# Nanobody mutations at the helix and strand edge of an HMA domain

The nanobody covers a helix and a neighbouring strand on its target, an HMA domain-containing protein from Bacteroidota. This surface mixes charged side chains, small hydrophobic patches and exposed backbone. Every structure and effect here is computed, not measured, with effects taken from how a predictive model rates the interface.

Target sequence: MSHHVYKEEYVLVFRTNVKNKRHVKSISPLLDGHTSIIKWNIDLGDIDNVLRIEATQPECAPVIALLQQAGYACEELTD

Starting nanobody: QVQLVESGGGLVQTGDSLRLSCAASGRTEIINIMGWFRQAPGKERELVAAIERDSGSTYYADFAKGRFTISRDNAKNMLYLRMSSLKPEDTAVYYCAAKRSGNEYYEDEFMKYWGQGTQVTVSS

A model of the two together, with the target as the first chain:
């Protein structure tokens, strides 16, 4: 594994209903455990509670499935 | 996936300064926020300071403001804590910690990776 040659290739952006600290705590193990996710952040001040993911793969469906498994709404923002 | 190793602790006197270092290795590209925590005997581990790796934005616990400075060197994967005007109350094991999320929650329960700790002892 080489962290020096690894580049962010994709930024994935989602609308969610992750609204507070407790919700962030509940999804953290799921996002932190996913090998295709590099970094993530949720803008809790945004009305859409935007989840931003830097990932090695372009597919949004696995991220949507992770949030849905935890009981949260998640849909791709294509802006 | 990430290893953190602290160094620079030791025995110092009240009023002294000390610089702690933390070397990060492994998949360091996944680190979004790093921080220093401390745990005195019989007390809960508490945040000292945190820094957002990309922006350099910092957060300090109240007891650290004006006395401690957190900084990082992303090229070397290093985190630093410069502590000045040390007091006996600062005696603790100091831990380096890191997390993958960018959310500004700095409690230890949000940190994913931890170092082994380095002892700082401040005598009167």
């Amino acid at each position: 594994m080489s962290h020096h040659v690894y580049k962010e290739e994709y930024v994935l952006v989602f609308r969610t209903n992750v609204k507070n600290k407790r919700h962030v705590k509940s999804i953290s193990p799921l996002l932190d455990g996913h090998t295709s996710i590099i970094k993530w952040n949720i803008d809790l001040g945004d009305i859409d509670n935007v989840l931003r993911i830097e990932a090695t793969q372009p597919e949004c469906a696995p991220v949507i499935a992770l949030l849905q498994q935890a009981g949260y709404a998640c849909e791709e923002l294509t802006d | 996936q990430v290893q953190l190793v602290e160094s620079g602790g030791g025995l110092v006197q009240t009023g002294d300064s000390l610089r702690l270092s933390c070397a990060a290795s492994g998949r360091t590209e996944i680190i979004n926020i790093m921080g220093w925590f401390r745990q005195a005997p019989g007390k809960e581990r508490e945040l000292v300071a945190a820094i957002e790796r990309d922006s350099g934005s910092t957060y300090y616990a109240d007891f650290a403001k004006g006395r401690f400075t957190i900084s990082r060197d992303n090229a070397k994967n290093m985190l630093y804590l410069r502590m000045s005007s040390l007091k006996p109350e600062d005696t603790a094991v100091y831990y380096c910690a890191a997390k993958r999320s960018g959310n500004e929650y700095y409690e230890d329960e949000f940190m994913k990776y931890w170092g082994q700790g380095t002892q700082v002892t401040v005598s009167s």

Numbering is sequential along each chain and follows no antibody scheme. At the start, the binder's CDR3 spans the target helix, from Lys21 to Asp32, and the strand from Ile38 to Ile42. CDR1 and CDR2 meet the target at Ile38 and Lys39. Each design is made from the template, meaning the best design so far.

## Charged positions along the helix and strand

The first design changes binder Glu107 to Asp in CDR3, and computed binding goes down. The glutamate forms a salt bridge with target Lys21, while the mutant has no reliable placement on the target. Aspartate keeps the charge but is one methylene shorter, which may make the pairing harder in this template.

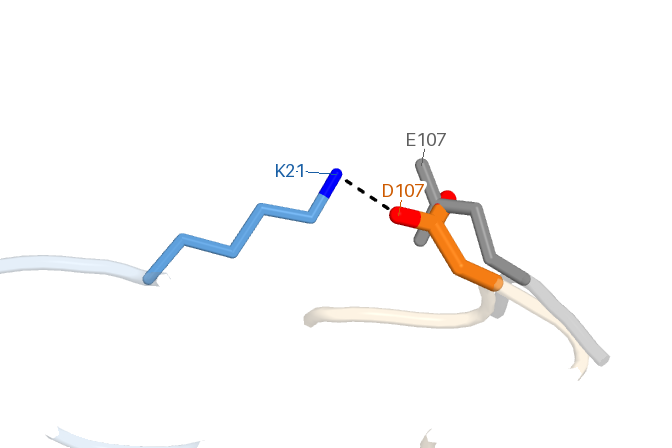
Binder Glu107 to Asp beside target Lys21, with the old side chain gray, the new one orange and the target blue. Each close-up shows one of several predicted models, with close polar atoms joined by dashes; only those that persist from model to model count as bonds in the text.

Changing binder Arg100 to Asn in CDR3 leaves predicted binding about the same, and the template stays. Arginine hydrogen-bonds to the backbone of target Asp32, Ile37 and Ile38. Asparagine keeps only the packing against Asp32, and binder Phe110 loses touch with target Val24. Arginine's hydrogen bonds seem to bring little net benefit, perhaps because ordering such a long side chain has a cost.

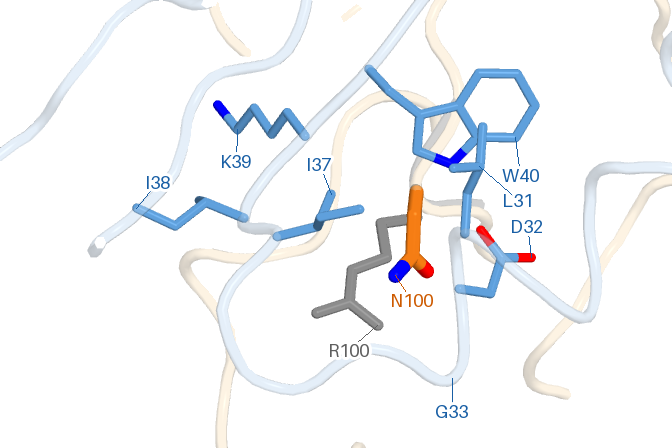
Binder Arg100 to Asn among target Leu31 to Gly33 and Ile37 to Trp40.

A design combining Asp54 to Ala in CDR2 with Asn103 to Gly and Phe110 to Val in CDR3 is a far poorer predicted binder. In the template, Asp54 pairs with target Lys39, Asn103 hydrogen-bonds to the backbone of target Ile42, and Phe110 rests on target Lys21, Val24 and Lys25. The mutant has no dependable pose. Trimming these side chains plausibly removes support across the site, but the blame cannot be divided.

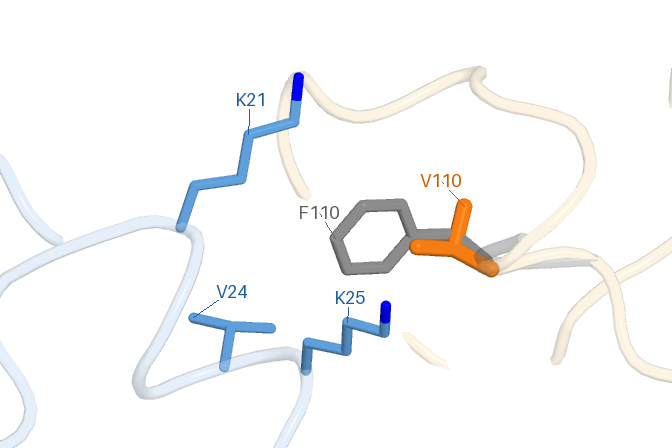
Binder Phe110 to Val, laid onto the template's pose, with target Lys21, Val24 and Lys25.

Mutating binder Glu109 to Phe in CDR3 is predicted to weaken binding. The glutamate lies against target Lys25, and the mutant's contacts are too uncertain to read. An acid probably suits this lysine-rich end of the helix better than an uncharged ring does.

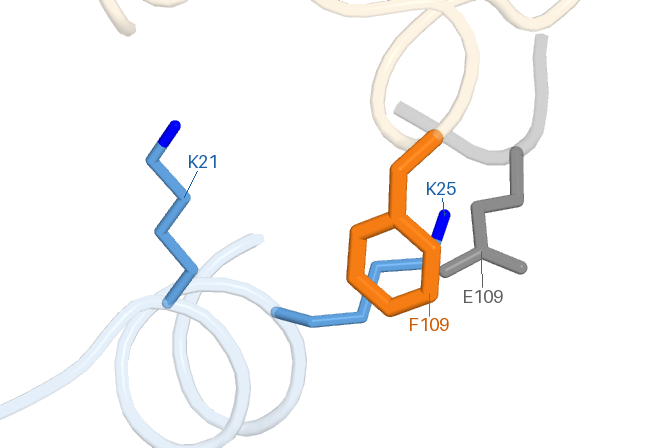
Binder Glu109 to Phe near target Lys21 and Lys25.

With binder Asp54 changed to Asn in CDR2, computed binding goes down sharply. Asparagine is about the same size but cannot form the salt bridge to target Lys39, and the prediction no longer settles on a binding mode. This single mutation suggests that the negative charge itself matters.

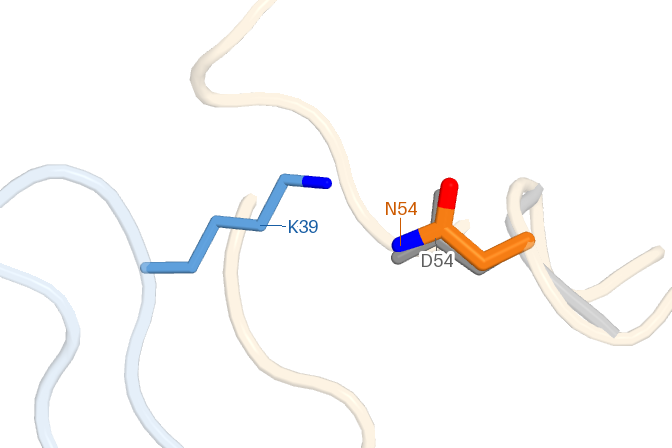
Binder Asp54 to Asn, overlaid on the template's pose, with target Lys39.

The design with Glu29 to Ile in CDR1 comes out behind in the prediction. The glutamate only grazes target Ile38 and Lys39, and the mutant cannot be placed with confidence. Such faint contacts do not explain the loss.

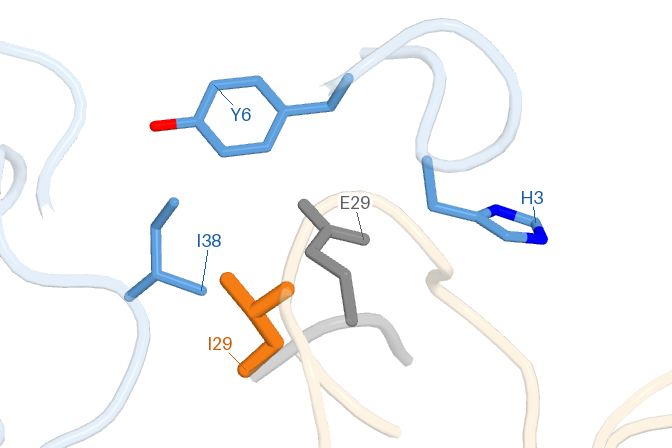
Binder Glu29 to Ile, laid onto the template's pose, with target His3, Tyr6 and Ile38.

## The CDR3 aromatics and the target backbone

Binder Phe110 to Trp comes out about level in the prediction and is not kept. The indole covers target Lys21, Val24 and Lys25 just as the phenyl ring does, while binder Tyr105 loses contact with target Leu44. The patch appears to accept a larger ring without rewarding it.

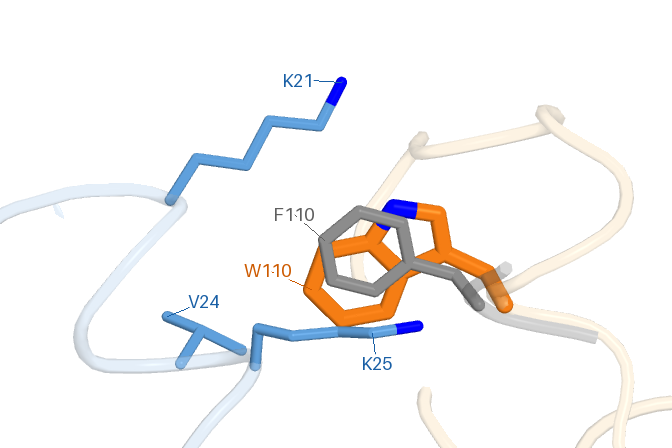
Binder Phe110 to Trp against target Lys21, Val24 and Lys25.

Together, Gly26 to Ala in CDR1 and Arg100 to Lys and Tyr105 to Arg in CDR3 are predicted to weaken binding greatly. In the template, Gly26 has no steady target contact and Arg100 bonds to target backbone. Binder Tyr105 sits against target Lys21, Val24 and Leu44 and hydrogen-bonds to the Lys21 backbone. The mutant yields no trustworthy pose. Replacing a ring with a positive charge beside that lysine could be costly, but this design does not separate the mutations.

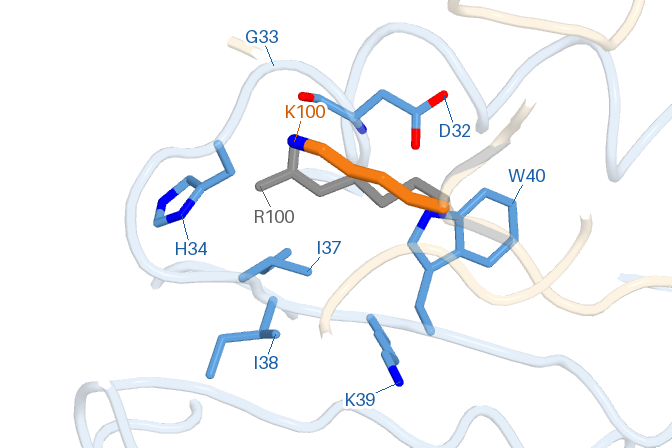
Binder Arg100 to Lys, overlaid on the template's pose, with target Asp32 to His34 and Ile37 to Trp40.

Binder Arg100 to Lys on its own gives a far better predicted binder, which becomes the template. Lysine keeps the hydrogen bonds to the backbone of target Asp32 and Ile37 and trades the one to Ile38 for His34. It also lies against Asp32 and Ile38, and its own backbone pairs with that of target Trp40. Binder Tyr105 loses contact with target Leu44.

The compact ammonium group probably fits this cluster of carbonyls better than arginine's flat guanidinium or asparagine's short amide. The preceding loss therefore likely involves Gly26 to Ala, Tyr105 to Arg or both, and shows how a combination can hide a useful mutation.

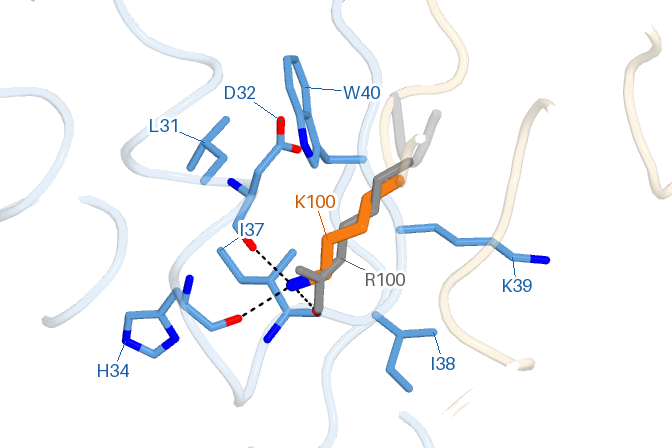
Binder Arg100 to Lys with target Leu31, Asp32, His34 and Ile37 to Trp40.

## The CDR2 margin

Changing binder Arg53 to Trp in CDR2 is predicted to strengthen binding, and it joins Lys100 in the template. Neither side chain touches the target steadily, but the backbone of binder Ile31 gains a hydrogen bond to target Lys39. The effect may be indirect, through the way the loops settle; direct contacts do not account for it.

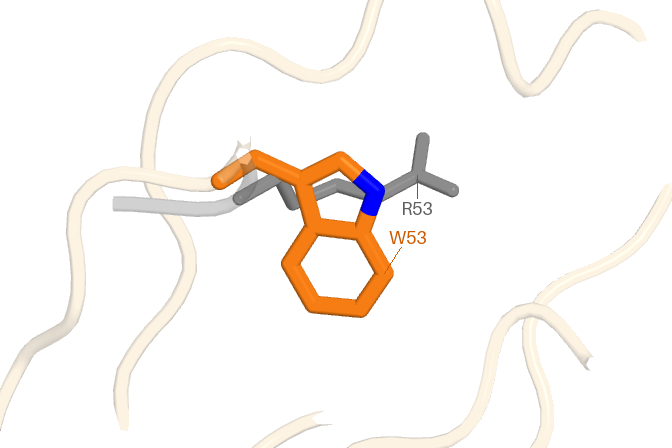
Binder Arg53 to Trp, with no target residue close enough to be drawn.

## CDR3 across the strand edge and helix face

The design carrying Asn103 to Thr, Glu107 to Asp and Phe110 to Trp, all in CDR3, falls behind the template in the prediction. Threonine gives up asparagine's hydrogen bond to the backbone of target Ile42 and its packing against Asn41. It instead touches target Trp40 and makes a backbone hydrogen bond to Asn41. Binder Asp107 keeps the salt bridge to target Lys21, Trp110 keeps the helix contacts, and binder Glu29 gains contact with target Ile38. Position 103 changes most visibly, but Asp107 was unfavorable alone earlier, so the cause stays open.

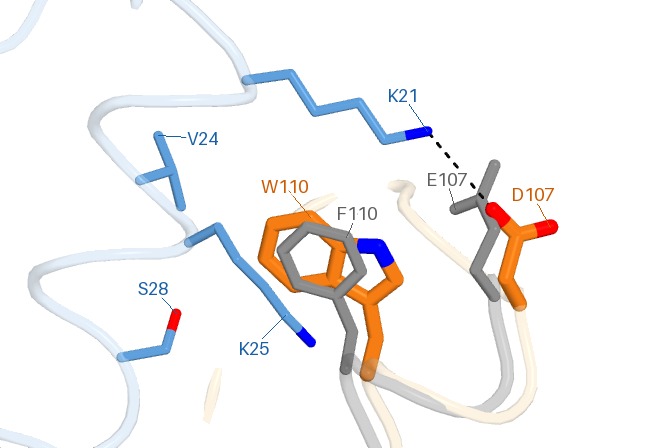
Binder Phe110 to Trp and Glu107 to Asp with target Lys21, Val24, Lys25 and Ser28.

Computed binding goes down when binder Phe110 is changed to Tyr. Tyrosine still touches target Lys21 and Lys25 and adds a hydrogen bond to the Lys21 backbone, but it loses Val24. Satisfying the hydroxyl may draw the ring away from the hydrophobic spot that phenylalanine and tryptophan both cover.

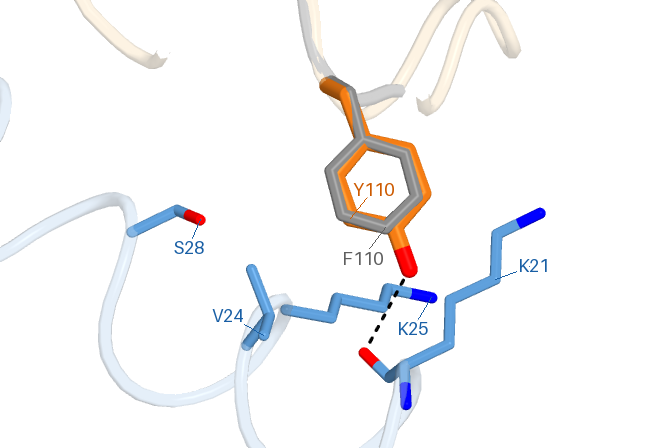
Binder Phe110 to Tyr with target Lys21, Val24, Lys25 and Ser28.

Combining Arg27 to Lys in CDR1 with Asn103 to Tyr and Phe110 to Ser in CDR3 makes a far poorer predicted binder. Lys27 loses arginine's hydrogen bond to the backbone of target Thr35, and Ser110 has no steady hold on the helix. Tyr103 reaches target Lys21, Val24, Ile42 and Leu44, with a backbone hydrogen bond to Asn41 in place of the bond to Ile42.

Binder Lys100 also shifts, losing its bond to target His34 and its packing against Ile37 and Ile38 while gaining Lys39. New contacts from binder Glu29 and Asn32 do not compensate. Losing the ring at 110 is a plausible contributor, though it is not isolated.

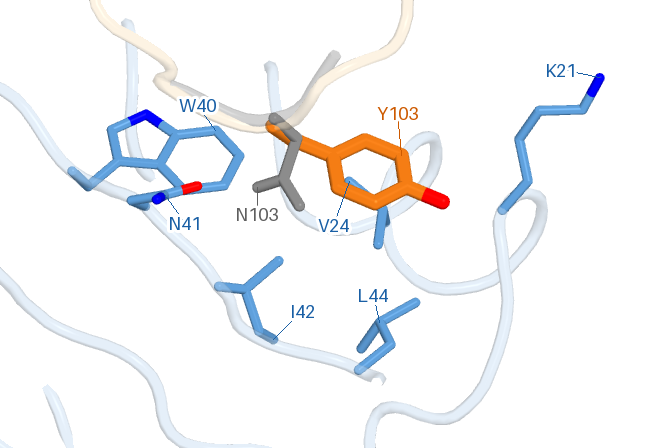
Binder Asn103 to Tyr with target Lys21, Val24, Trp40, Asn41, Ile42 and Leu44.

The design with Glu107 to Asp, Met111 to Phe and Lys112 to Arg in CDR3 comes out ahead in the prediction, and all three mutations enter the template. Where binder Lys112 simply rests against target Asp32, arginine adds a salt bridge to it and reaches target Pro29. Binder Asp107 retains the pairing with target Lys21, and position 111 has no steady target contact before or after. Arginine's new contacts offer the simplest explanation, but the gain belongs to the set.

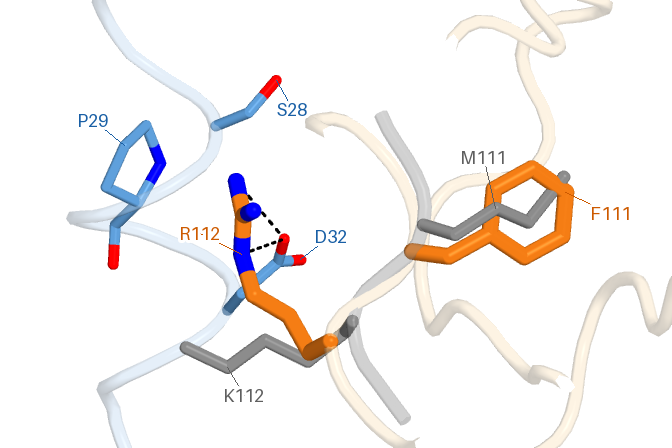
Binder Lys112 to Arg and Met111 to Phe with target Ser28, Pro29 and Asp32.

Glu29 to Ser in CDR1, with Asn103 to Thr and Arg112 to Phe in CDR3, leaves computed binding essentially unchanged, so the template stays. Serine loses the salt bridge to target Lys7 and the close contact with Ile38 that Glu29 has in this template. Threonine again exchanges the bond to target Ile42 for a backbone bond to Asn41. Phenylalanine gives up the salt bridge but spreads over target Ser28, Pro29 and Asp32, while binder Lys100 and Tyr113 gain hydrogen bonds with Asp32. Gains and losses may cancel.

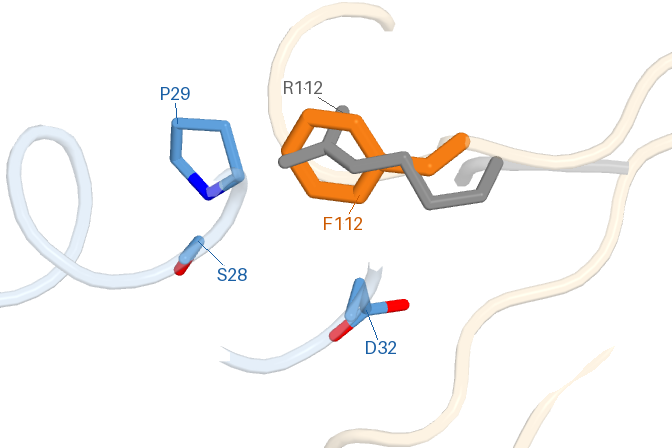
Binder Arg112 to Phe with target Ser28, Pro29 and Asp32.

Mutating binder Phe110 to Arg is predicted to weaken binding. Arginine still lies along target Lys21 and Lys25, but it loses Val24 and brings a positive charge close to Lys21. Binder Lys100 also loses its packing against target Ile37. As with tyrosine, uncovering Val24 probably hurts, here with charge repulsion added.

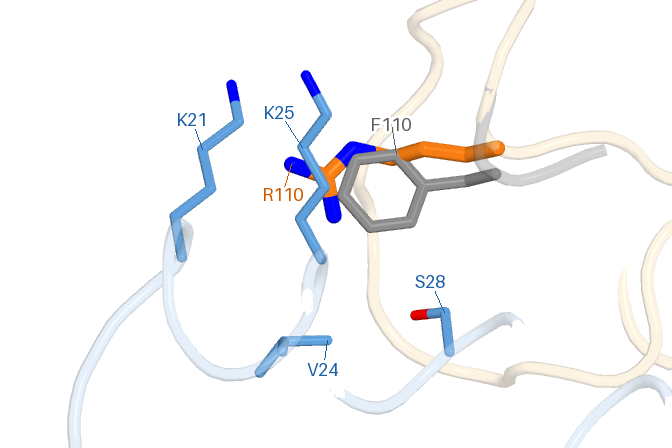
Binder Phe110 to Arg with target Lys21, Val24, Lys25 and Ser28.

## The whole interface

The best design carries Arg53 to Trp, Arg100 to Lys, Glu107 to Asp, Met111 to Phe and Lys112 to Arg. It is a far better predicted binder than the starting nanobody, and its interface is modelled with confidence.

Final nanobody: QVQLVESGGGLVQTGDSLRLSCAASGRTEIINIMGWFRQAPGKERELVAAIEWDSGSTYYADFAKGRFTISRDNAKNMLYLRMSSLKPEDTAVYYCAAKKSGNEYYDDEFFRYWGQGTQVTVSS

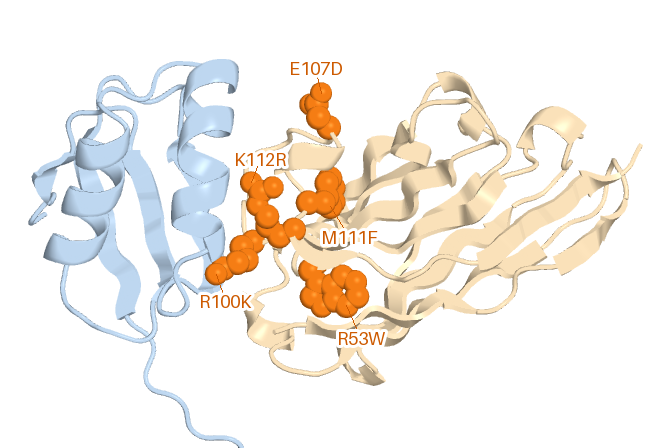
The final complex, with the target pale blue, the binder pale orange and the side chains that differ from the start as orange spheres.

At the centre of the site, the predictions favor lysine at binder position 100, bonded to the backbone of target Asp32, His34 and Ile37. Along the strand they favor the charge of binder Asp54 opposite target Lys39. Binder Gly102 and Asn103 bond to the backbone of target Trp40 and Ile42, though neither is tested alone.

On the helix, the predictions favor phenylalanine or tryptophan at binder position 110, covering target Val24, and acids at 107 and 109 facing target Lys21 and Lys25. Binder Tyr105 adds packing to the same patch. Arginine at 112 suits target Asp32, although its support comes from a combination and phenylalanine is tolerated in another. Tryptophan at 53 is favored without a steady contact of its own.

The changes to avoid, by these predictions, are neutralizing binder Asp54, replacing Glu29 with isoleucine or Glu109 with phenylalanine, and putting a hydroxyl or a positive charge at position 110.